Our target is thioredoxin from Bacillaceae, with this sequence: MSKVMVVNESNFDEVVSSNEVAVIKFGAPWCGPCKMIAPVLDSLSTSMENVSFGDVNIDENGMLAEKFNIMSVPTILIFKNGSVAKQSLGFSPEDKLKDLISKYL

We start from this antibody Fv, numbered sequentially along each chain: VH: EVQLEESGPELVKPGASVKISCKASGYDFTNFAINWLRQKPGQGLEWIGWVGVDGDFPNEKFKDKATLTADTSSSIVYMHLSSLTSDDNAVYFCTRDSWFAAFSYWGEGTLLTVSS VL: DILMTQTPLSLPVSLGDQASISCRSSQSLLSENGNDLLEWYLQKPGQSPTLLIYKASNRASGVPDRFSGSGSGTDFTLKISRVEAEDLGVYYCFQPLSLLETFGAGTKLEVK

The two are predicted to dock like this:
């Protein structure tokens, strides 16, 4: 069962601070690569127990996208202790993304 | 300014292969996938798939016909079409999304003619 | 697969007329977050297609306000309030909701 949470302005801070590491995807339902990275994140959310995973829809959360200067989709932000530690742009396969996240655990 | 520059028209024989290119400029190439579309003479548009620097997703219909790759150093995507027949006669477009929609920027199209 | 059916396939008009083009999808295009994922494109003769409308009703930048999109779920309409010569060409609807993204067959807008 996927543990990827739906994130908006009202729960963003809670999600990002629920673990030392949080992984937040900014995407859109019309975005082809976003549709393919969604199952990658679903899989990682079940295999990486100490990492919070969130999904922000840019069509509905323009202010969050602006706050983090998100200019393309998909964009993944890795948070460490509530602050952005790394950005991954565009589609990324599971192994590559898992390796990247693991650097901050 | 986003620009997508496709390679010129191709005239090939049946059974051959061809590699069509799309050179991207005016943006950070690694941030966006490129879609490929096909338009046969007098017909509508078909989505072939998308390609980015770290992955691609072909339409199942085209999995044995088209191979999509990207070269980050040159900012060029390629579509390799194999085992060509007259059924492959078409204009092929590359496209990129924007913040709002799937096909916001378009190349000029590459005319492929497979002659017997 | 989501089948996109456009009607009519050919639409002859006089310049200055209103034009109306229908697109019907075999499944709802309403995304889980409430947006209808339906796009309209115009391909003028000898040119690449260009985006007109996204999310069913939003005009792309630079598109004149005589173009309007409407509809929801499975039934969508593109209207042109006063057809100009530059509006002639083939109009396509498109859905990006599914992994297999699909176009309608097109509606050719032409002078009668």
């Amino acid at each position: 069962m996927s543990k990827v949470m739906v994130v908006n302005e009202s729960n963003f801070d809670e999600v990002v601070s629920s673990n030392e590491v949080a992984v937040i995807k900014f995407g859109a339902p019309w975005c082809g690569p976003c549709k393919m990275i969604a199952p990658v994140l679903d899989s990682l959310s079940t295999s990486m127990e100490n990492v919070s995973f969130g999904d922000v829809n840019i069509d509905e959360n323009g202010m969050l996208a602006e706050k983090f200067n998100i200019m393309s989709v998909p964009t993944i932000l890795i948070f460490k202790n509530g602050s952005v530690a790394k950005q991954s742009l565009g589609f990324s396969p599971e192994d590559k993304l898992k390796d990247l996240i693991s650097k901050y655990l | 300014e986003v620009q997508l520059e496709e390679s010129g028209p191709e005239l090939v024989k049946p059974g051959a292969s061809v590699k069509i290119s799309c050179k991207a400029s005016g943006y950070d190439f690694t941030n966006f996938a490129i879609n490929w579309l096909r338009q046969k003479p007098g017909q509508g548009l078909e989505w072939i798939g998308w390609v980015g620097v770290d992955g691609d997703f072909p339409n199942e219909k085209f999995k044995d016909k088209a191979t999509l790759t990207a070269d980050t150093s040159s900012s060029i995507v390629y579509m390799h079409l194999s085992s060509l027949t007259s059924d492959d006669n078409a204009v092929y477009f590359c496209t990129r999304d924007s913040w709002f929609a799937a096909f916001s920027y378009w190349g000029e199209g590459t005319l492929l003619t497979v002659s017997s | 697969d989501i089948l996109m059916t456009q009607t009519p396939l050919s639409l002859p008009v006089s310049l200055g007329d209103q034009a109306s083009i229908s697109c019907r999808s075999s499944q709802s295009l309403l995304s889980e977050n409430g947006n209808d994922l339906l796009e309209w494109y115009l391909q003028k003769p000898g040119q690449s297609p260009t985006l007109l409308i996204y999310k069913a009703s939003n005009r792309a930048s630079g598109v004149p306000d005589r173009f309007s999109g409407s509809g929801s779920g499975t039934d969508f309409t593109l209207k042109i309030s006063r057809v100009e010569a530059e509006d002639l060409g083939v109009y396509y609807c498109f859905q990006p909701l599914s992994l297999l993204e699909t176009f309608g067959a097109g509606t050719k807008l032409e002078v009668k």

Nothing here is measured in a lab: every structure and every effect is a computer prediction.

We begin with light S98W, replacing a CDR-L3 serine that makes a backbone hydrogen bond to the target's K35. This variant is predicted to be a far weaker binder than the parent sequence, meaning our best design so far, and we keep the serine. The variant cannot be placed reliably, so its contacts are unknown. Perhaps the bulky tryptophan keeps the loop from settling beside K35.

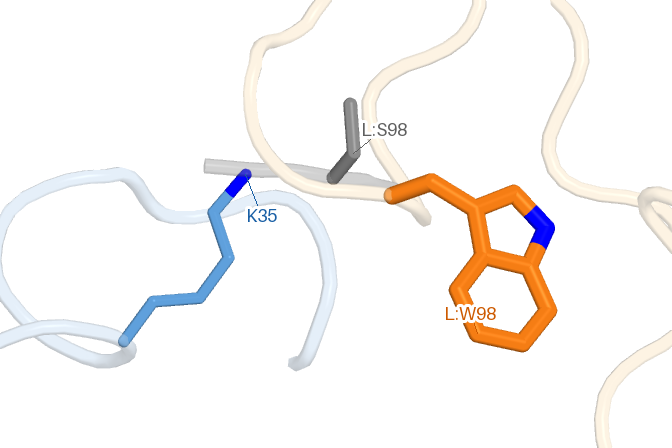
Light S98W is laid onto the parent pose beside target K35, with the old side chain gray, the new one orange and the target blue. Only one of the repeated predictions is pictured each time, with dashes for its possible hydrogen bonds; the discussion ignores those that don't recur across predictions.

Round two is heavy W50H, at a CDR-H2 tryptophan that lies against the target's G32, P33, M36 and F91. The variant is modelled to bind far less strongly than the parent sequence, so the tryptophan stays. Again, no trustworthy arrangement emerges. Histidine is smaller and more polar, and probably cannot cover this largely nonpolar patch.

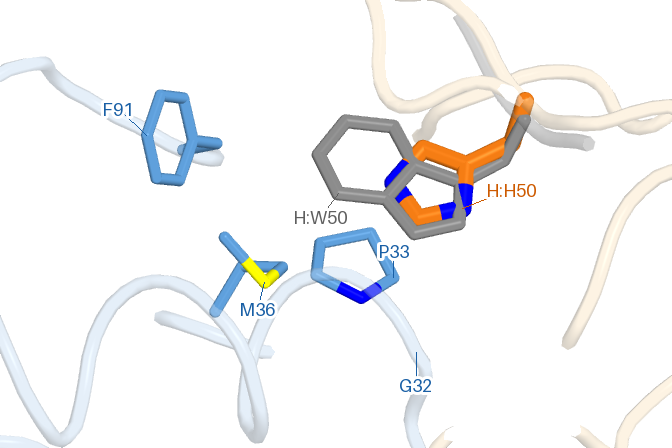
Heavy W50H is overlaid on the parent pose, with target G32, P33, M36 and F91.

Next comes light N35K, where a CDR-L1 asparagine just grazes the target's D59. The binder with this replacement should bind about as avidly as the parent sequence, which we retain. The lysine does form a salt bridge with target E60, but the cost of shedding water and ordering a flexible side chain may cancel the attraction.

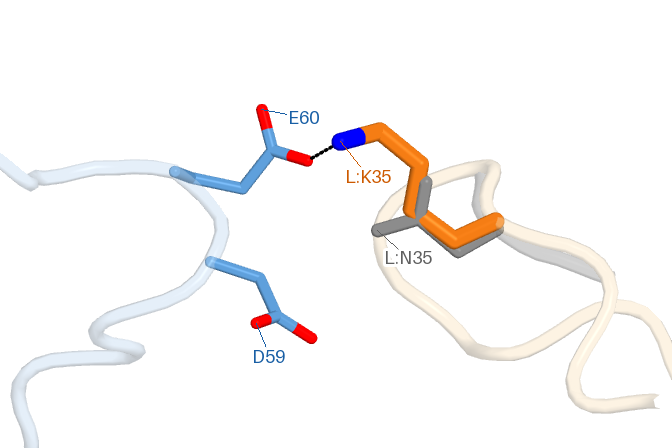
Light N35K appears with target D59 and E60.

In the same loop, light N33D replaces an asparagine resting against the target's E60. The variant gains predicted affinity and becomes the parent sequence. The aspartate still touches E60 and adds a hydrogen bond to target N57. It also puts a negative charge near the acidic D59 and E60, so we infer that the new bond outweighs the repulsion.

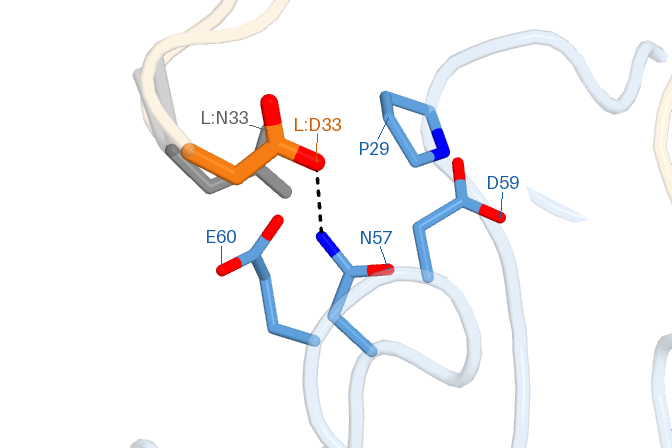
Light N33D is shown among target P29, N57, D59 and E60.

Round five, light S31A, takes the hydroxyl off a CDR-L1 serine that sits against the target's P29. The variant is predicted to be about equally effective, and we stay with serine. Alanine meets the same proline, which suggests that this contact has little need of the hydroxyl.

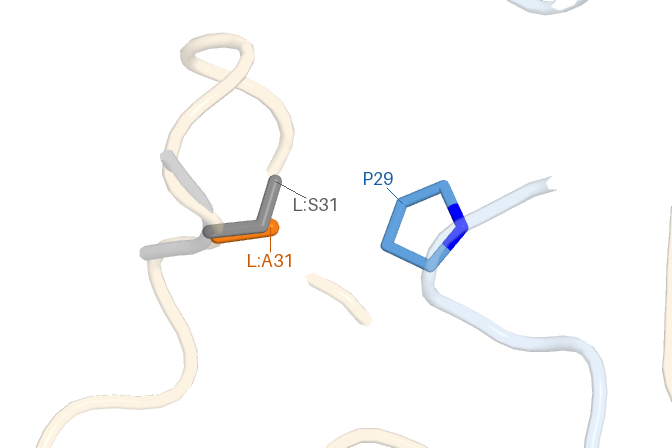
Light S31A sits beside target P29.

Now we move to CDR-H3 for heavy D97E, lengthening an aspartate that contacts the target's W30. In the prediction, this variant binds less strongly than the parent sequence, and we set it aside. Glutamate keeps both the charge and the W30 contact, so the contacts do not explain the loss. The extra length may simply fit less well.

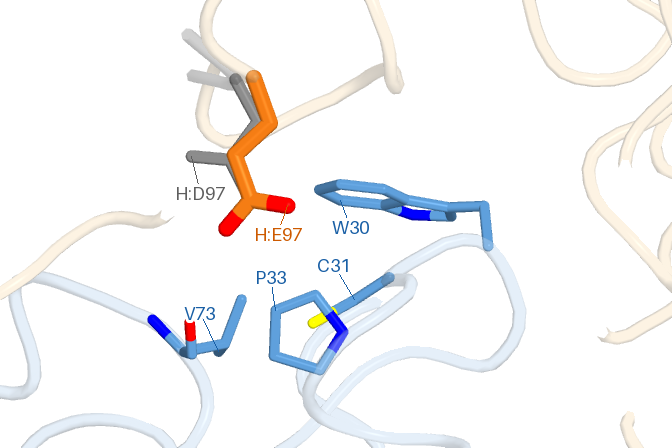
Heavy D97E is drawn with target W30, C31, P33 and V73.

Round seven is heavy N31A, at a CDR-H1 asparagine lying against the target's L89. This binder should bind far more avidly, and it becomes our parent sequence, with light D33 carried along. Alanine touches the same leucine, so no new partner accounts for so large a gain. A small nonpolar group may suit that hydrophobic neighbor better than a polar amide does.

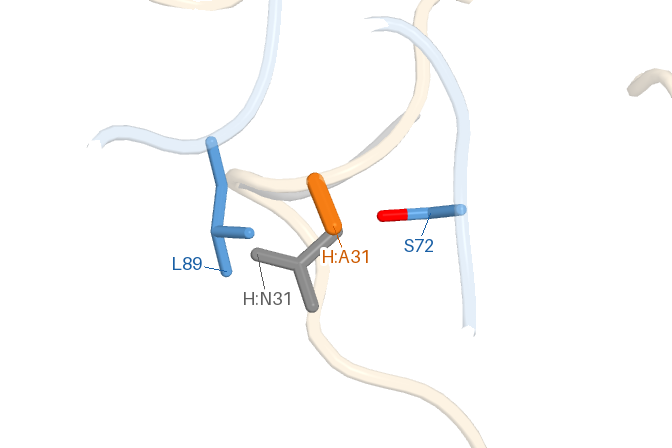
Heavy N31A appears with target S72 and L89.

Back in CDR-L1, light L37S replaces a leucine nestled against the target's P29 and W30. The variant loses predicted affinity, so the leucine remains. Serine only brushes P29 and no longer reaches W30, and the lost hydrophobic packing is the likely cost.

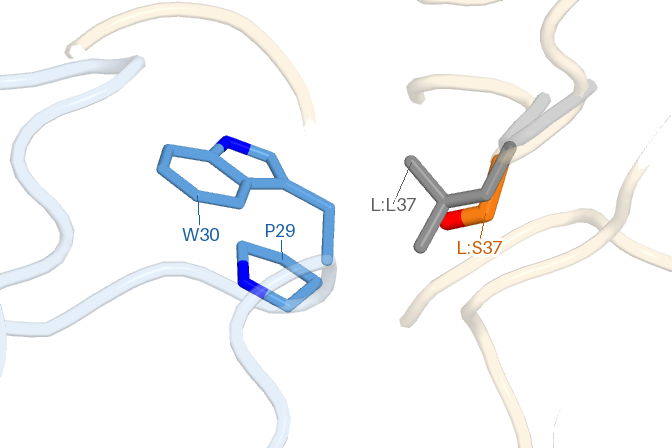
Light L37S is shown next to target P29 and W30.

With light D33M, we revisit the aspartate that hydrogen-bonds to the target's N57 and lies close to its D59 and E60. This variant is computed to be a weaker binder than the parent sequence, and we keep aspartate. Methionine touches N57 and E60 and removes the like charge, but it gives up the hydrogen bond. Of the three residues seen here, only aspartate makes that bond, which plausibly explains its advantage.

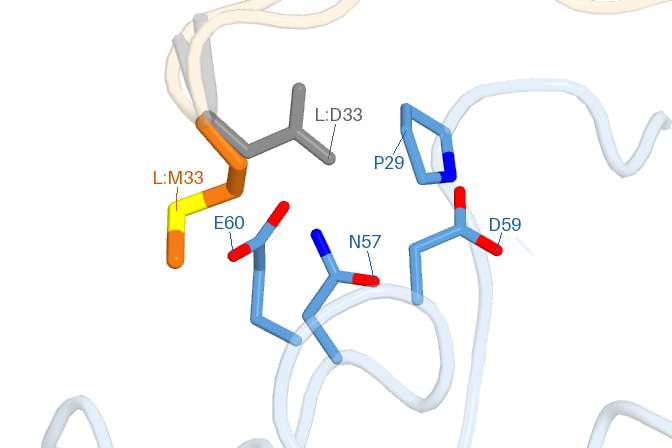
Light D33M is drawn among target P29, N57, D59 and E60.

Round ten, heavy W99L, replaces a CDR-H3 tryptophan spread across the target's I58, A65, I70, M71 and S72. The variant is expected to bind more strongly, and it takes over as the parent sequence. Leucine keeps I58, M71 and S72 while letting go of A65 and I70. Elsewhere, light L97 gains a backbone hydrogen bond to target K35, so the smaller side chain may let the antibody seat itself better.

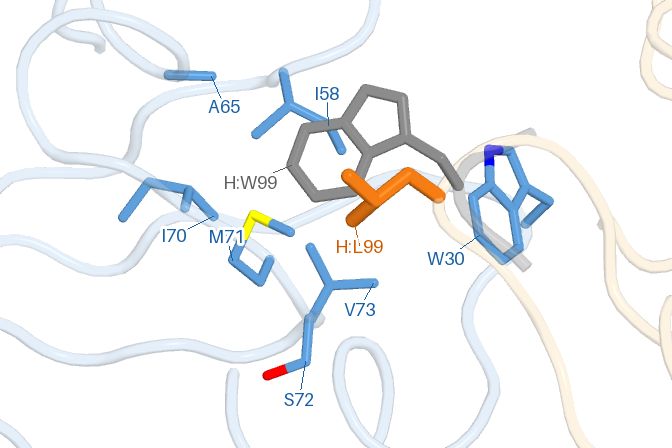
Heavy W99L appears with target W30, I58, A65, I70, M71, S72 and V73.

Heavy T30V changes a CDR-H1 threonine that only skims the target's L89 and G90. The resulting binder should bind about as avidly as the parent sequence, so we leave the threonine. Valine has a similar shape and makes the same faint contacts, probably too faint for polarity to matter.

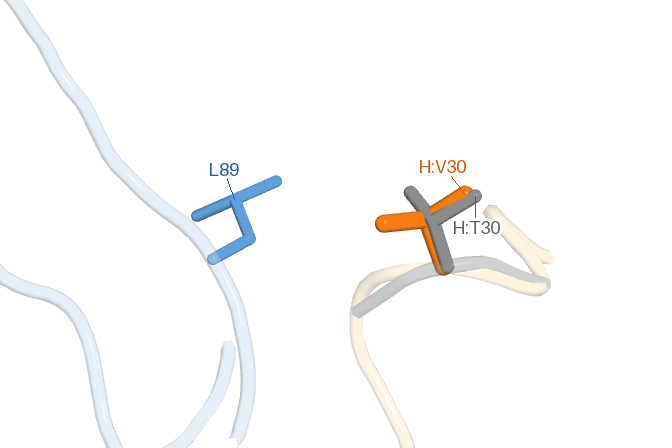
Heavy T30V is shown near target L89.

Two positions along, heavy F32L replaces a phenylalanine pressed against the target's S72. The variant suffers a large loss of predicted affinity and is dropped. Leucine still touches S72, so the partner alone does not tell us why. The flat aromatic ring may fill the space better or help hold the loop in shape.

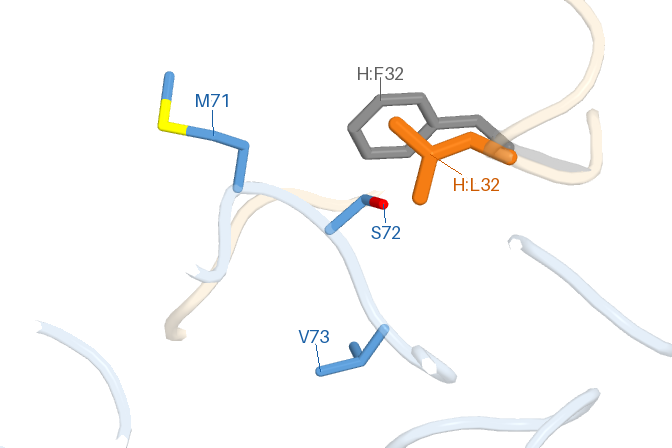
Heavy F32L is drawn with target M71, S72 and V73.

Round thirteen is heavy A102F, at a CDR-H3 alanine in glancing contact with the target's W30. This variant is predicted to be a weaker binder than the parent sequence, which stands. Yet the phenylalanine reaches target G32, and heavy L99 picks up target V73. Accommodating the ring may cost more than those contacts return.

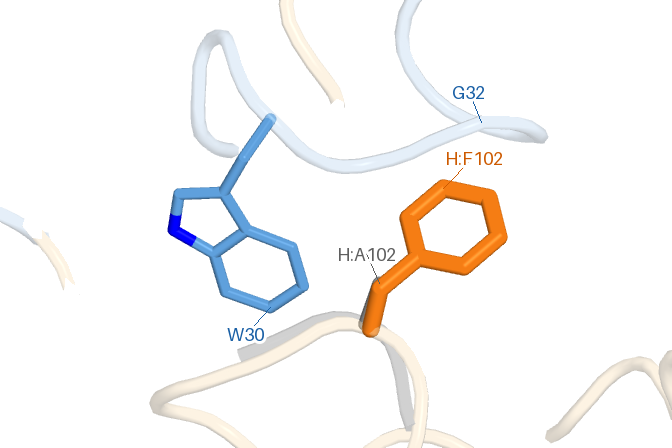
Heavy A102F appears beside target W30 and G32.

Heavy A102L puts leucine in place of that same alanine, at the edge of the target's W30. As modelled, the variant binds less strongly than the parent sequence, and alanine stays. Leucine also merely grazes W30. With both larger residues faring worse, we suspect that room here is limited.

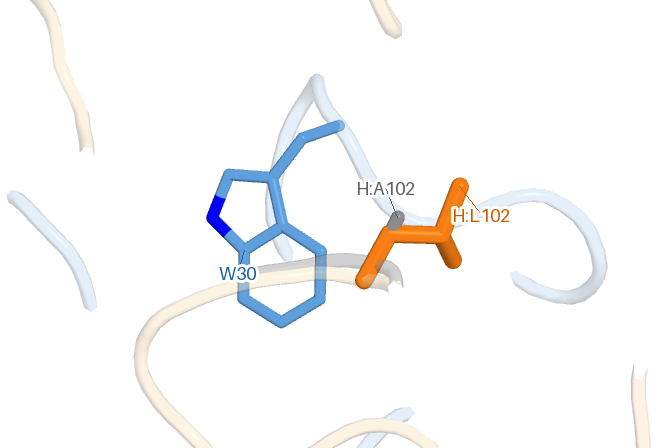
Heavy A102L is shown with target W30.

Nearby, heavy F100Y adds a hydroxyl to a phenylalanine that scarcely meets the target's W30. We expect this binder to bind about as avidly as the parent sequence, and the replacement is not carried forward. Tyrosine's contact is similarly marginal, so its hydroxyl apparently finds nothing useful to do.

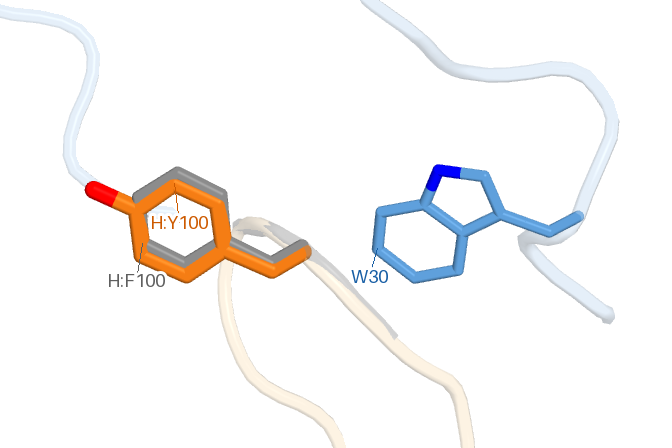
Heavy F100Y is drawn alongside target W30.

Round sixteen tries light N35K in the current parent sequence, where the asparagine now hydrogen-bonds to the target's E60. The variant roughly keeps its predicted affinity, and we retain asparagine. This time lysine hydrogen-bonds to the backbone of target D59, presumably trading one polar contact for another of similar worth.

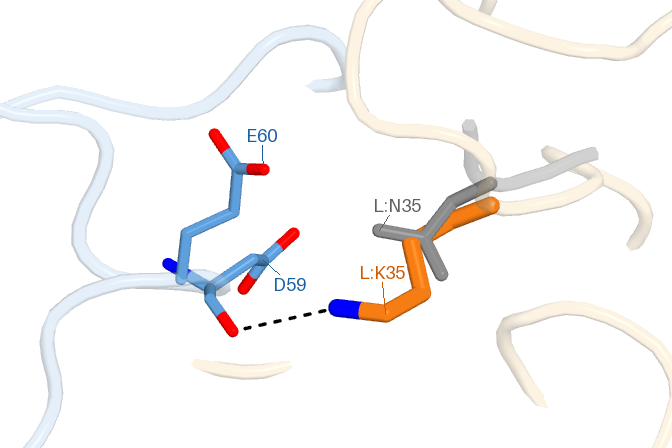
Light N35K appears again with target D59 and E60.

Our best design therefore carries light N33D and heavy N31A/W99L, and it is predicted to bind far more strongly than the starting antibody. Here is its sequence: VH: EVQLEESGPELVKPGASVKISCKASGYDFTAFAINWLRQKPGQGLEWIGWVGVDGDFPNEKFKDKATLTADTSSSIVYMHLSSLTSDDNAVYFCTRDSLFAAFSYWGEGTLLTVSS VL: DILMTQTPLSLPVSLGDQASISCRSSQSLLSEDGNDLLEWYLQKPGQSPTLLIYKASNRASGVPDRFSGSGSGTDFTLKISRVEAEDLGVYYCFQPLSLLETFGAGTKLEVK

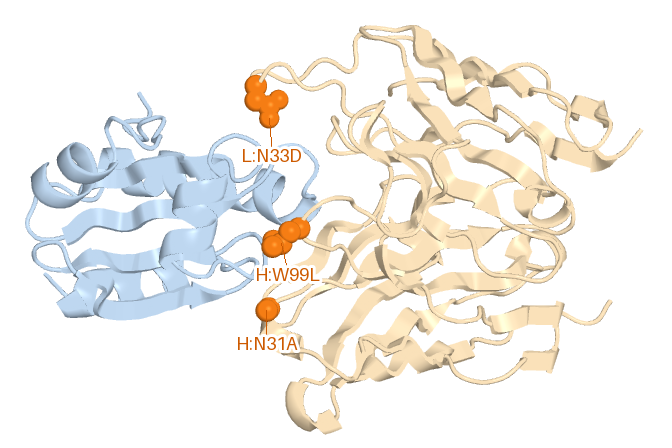
The whole final complex has the target in pale blue and the binder in pale orange, with the side chains of light N33D and heavy N31A/W99L as orange spheres.

So what does this thioredoxin want from a binder? The predictions favor aromatic rings at heavy W50, over the target's G32, P33, M36 and F91, and at heavy F32, against its S72. They favor leucine at light 37, on target P29 and W30, and leucine over tryptophan at heavy 99, on target I58, M71 and S72. Alanine suits heavy 31, beside target L89. Aspartate is preferred at heavy 97, against target W30, and at light 33, where it bonds to target N57 despite the acidic neighbors.

The final model also holds target K35 through backbone hydrogen bonds from light P96, L97 and S98 and a salt bridge from light E101. Heavy D54 pairs with target K96, and light K55 with target D59, although no round tests these salt bridges.

The predictions argue against tryptophan at light 98, extra bulk at heavy 102, a longer acid at heavy 97, and shrinking heavy W50, heavy F32 or light L37. They are indifferent to the replacements tried at light 31 and 35 and heavy 30 and 100. Overall, they favor side chains sized to their sites, even when that means touching fewer target residues.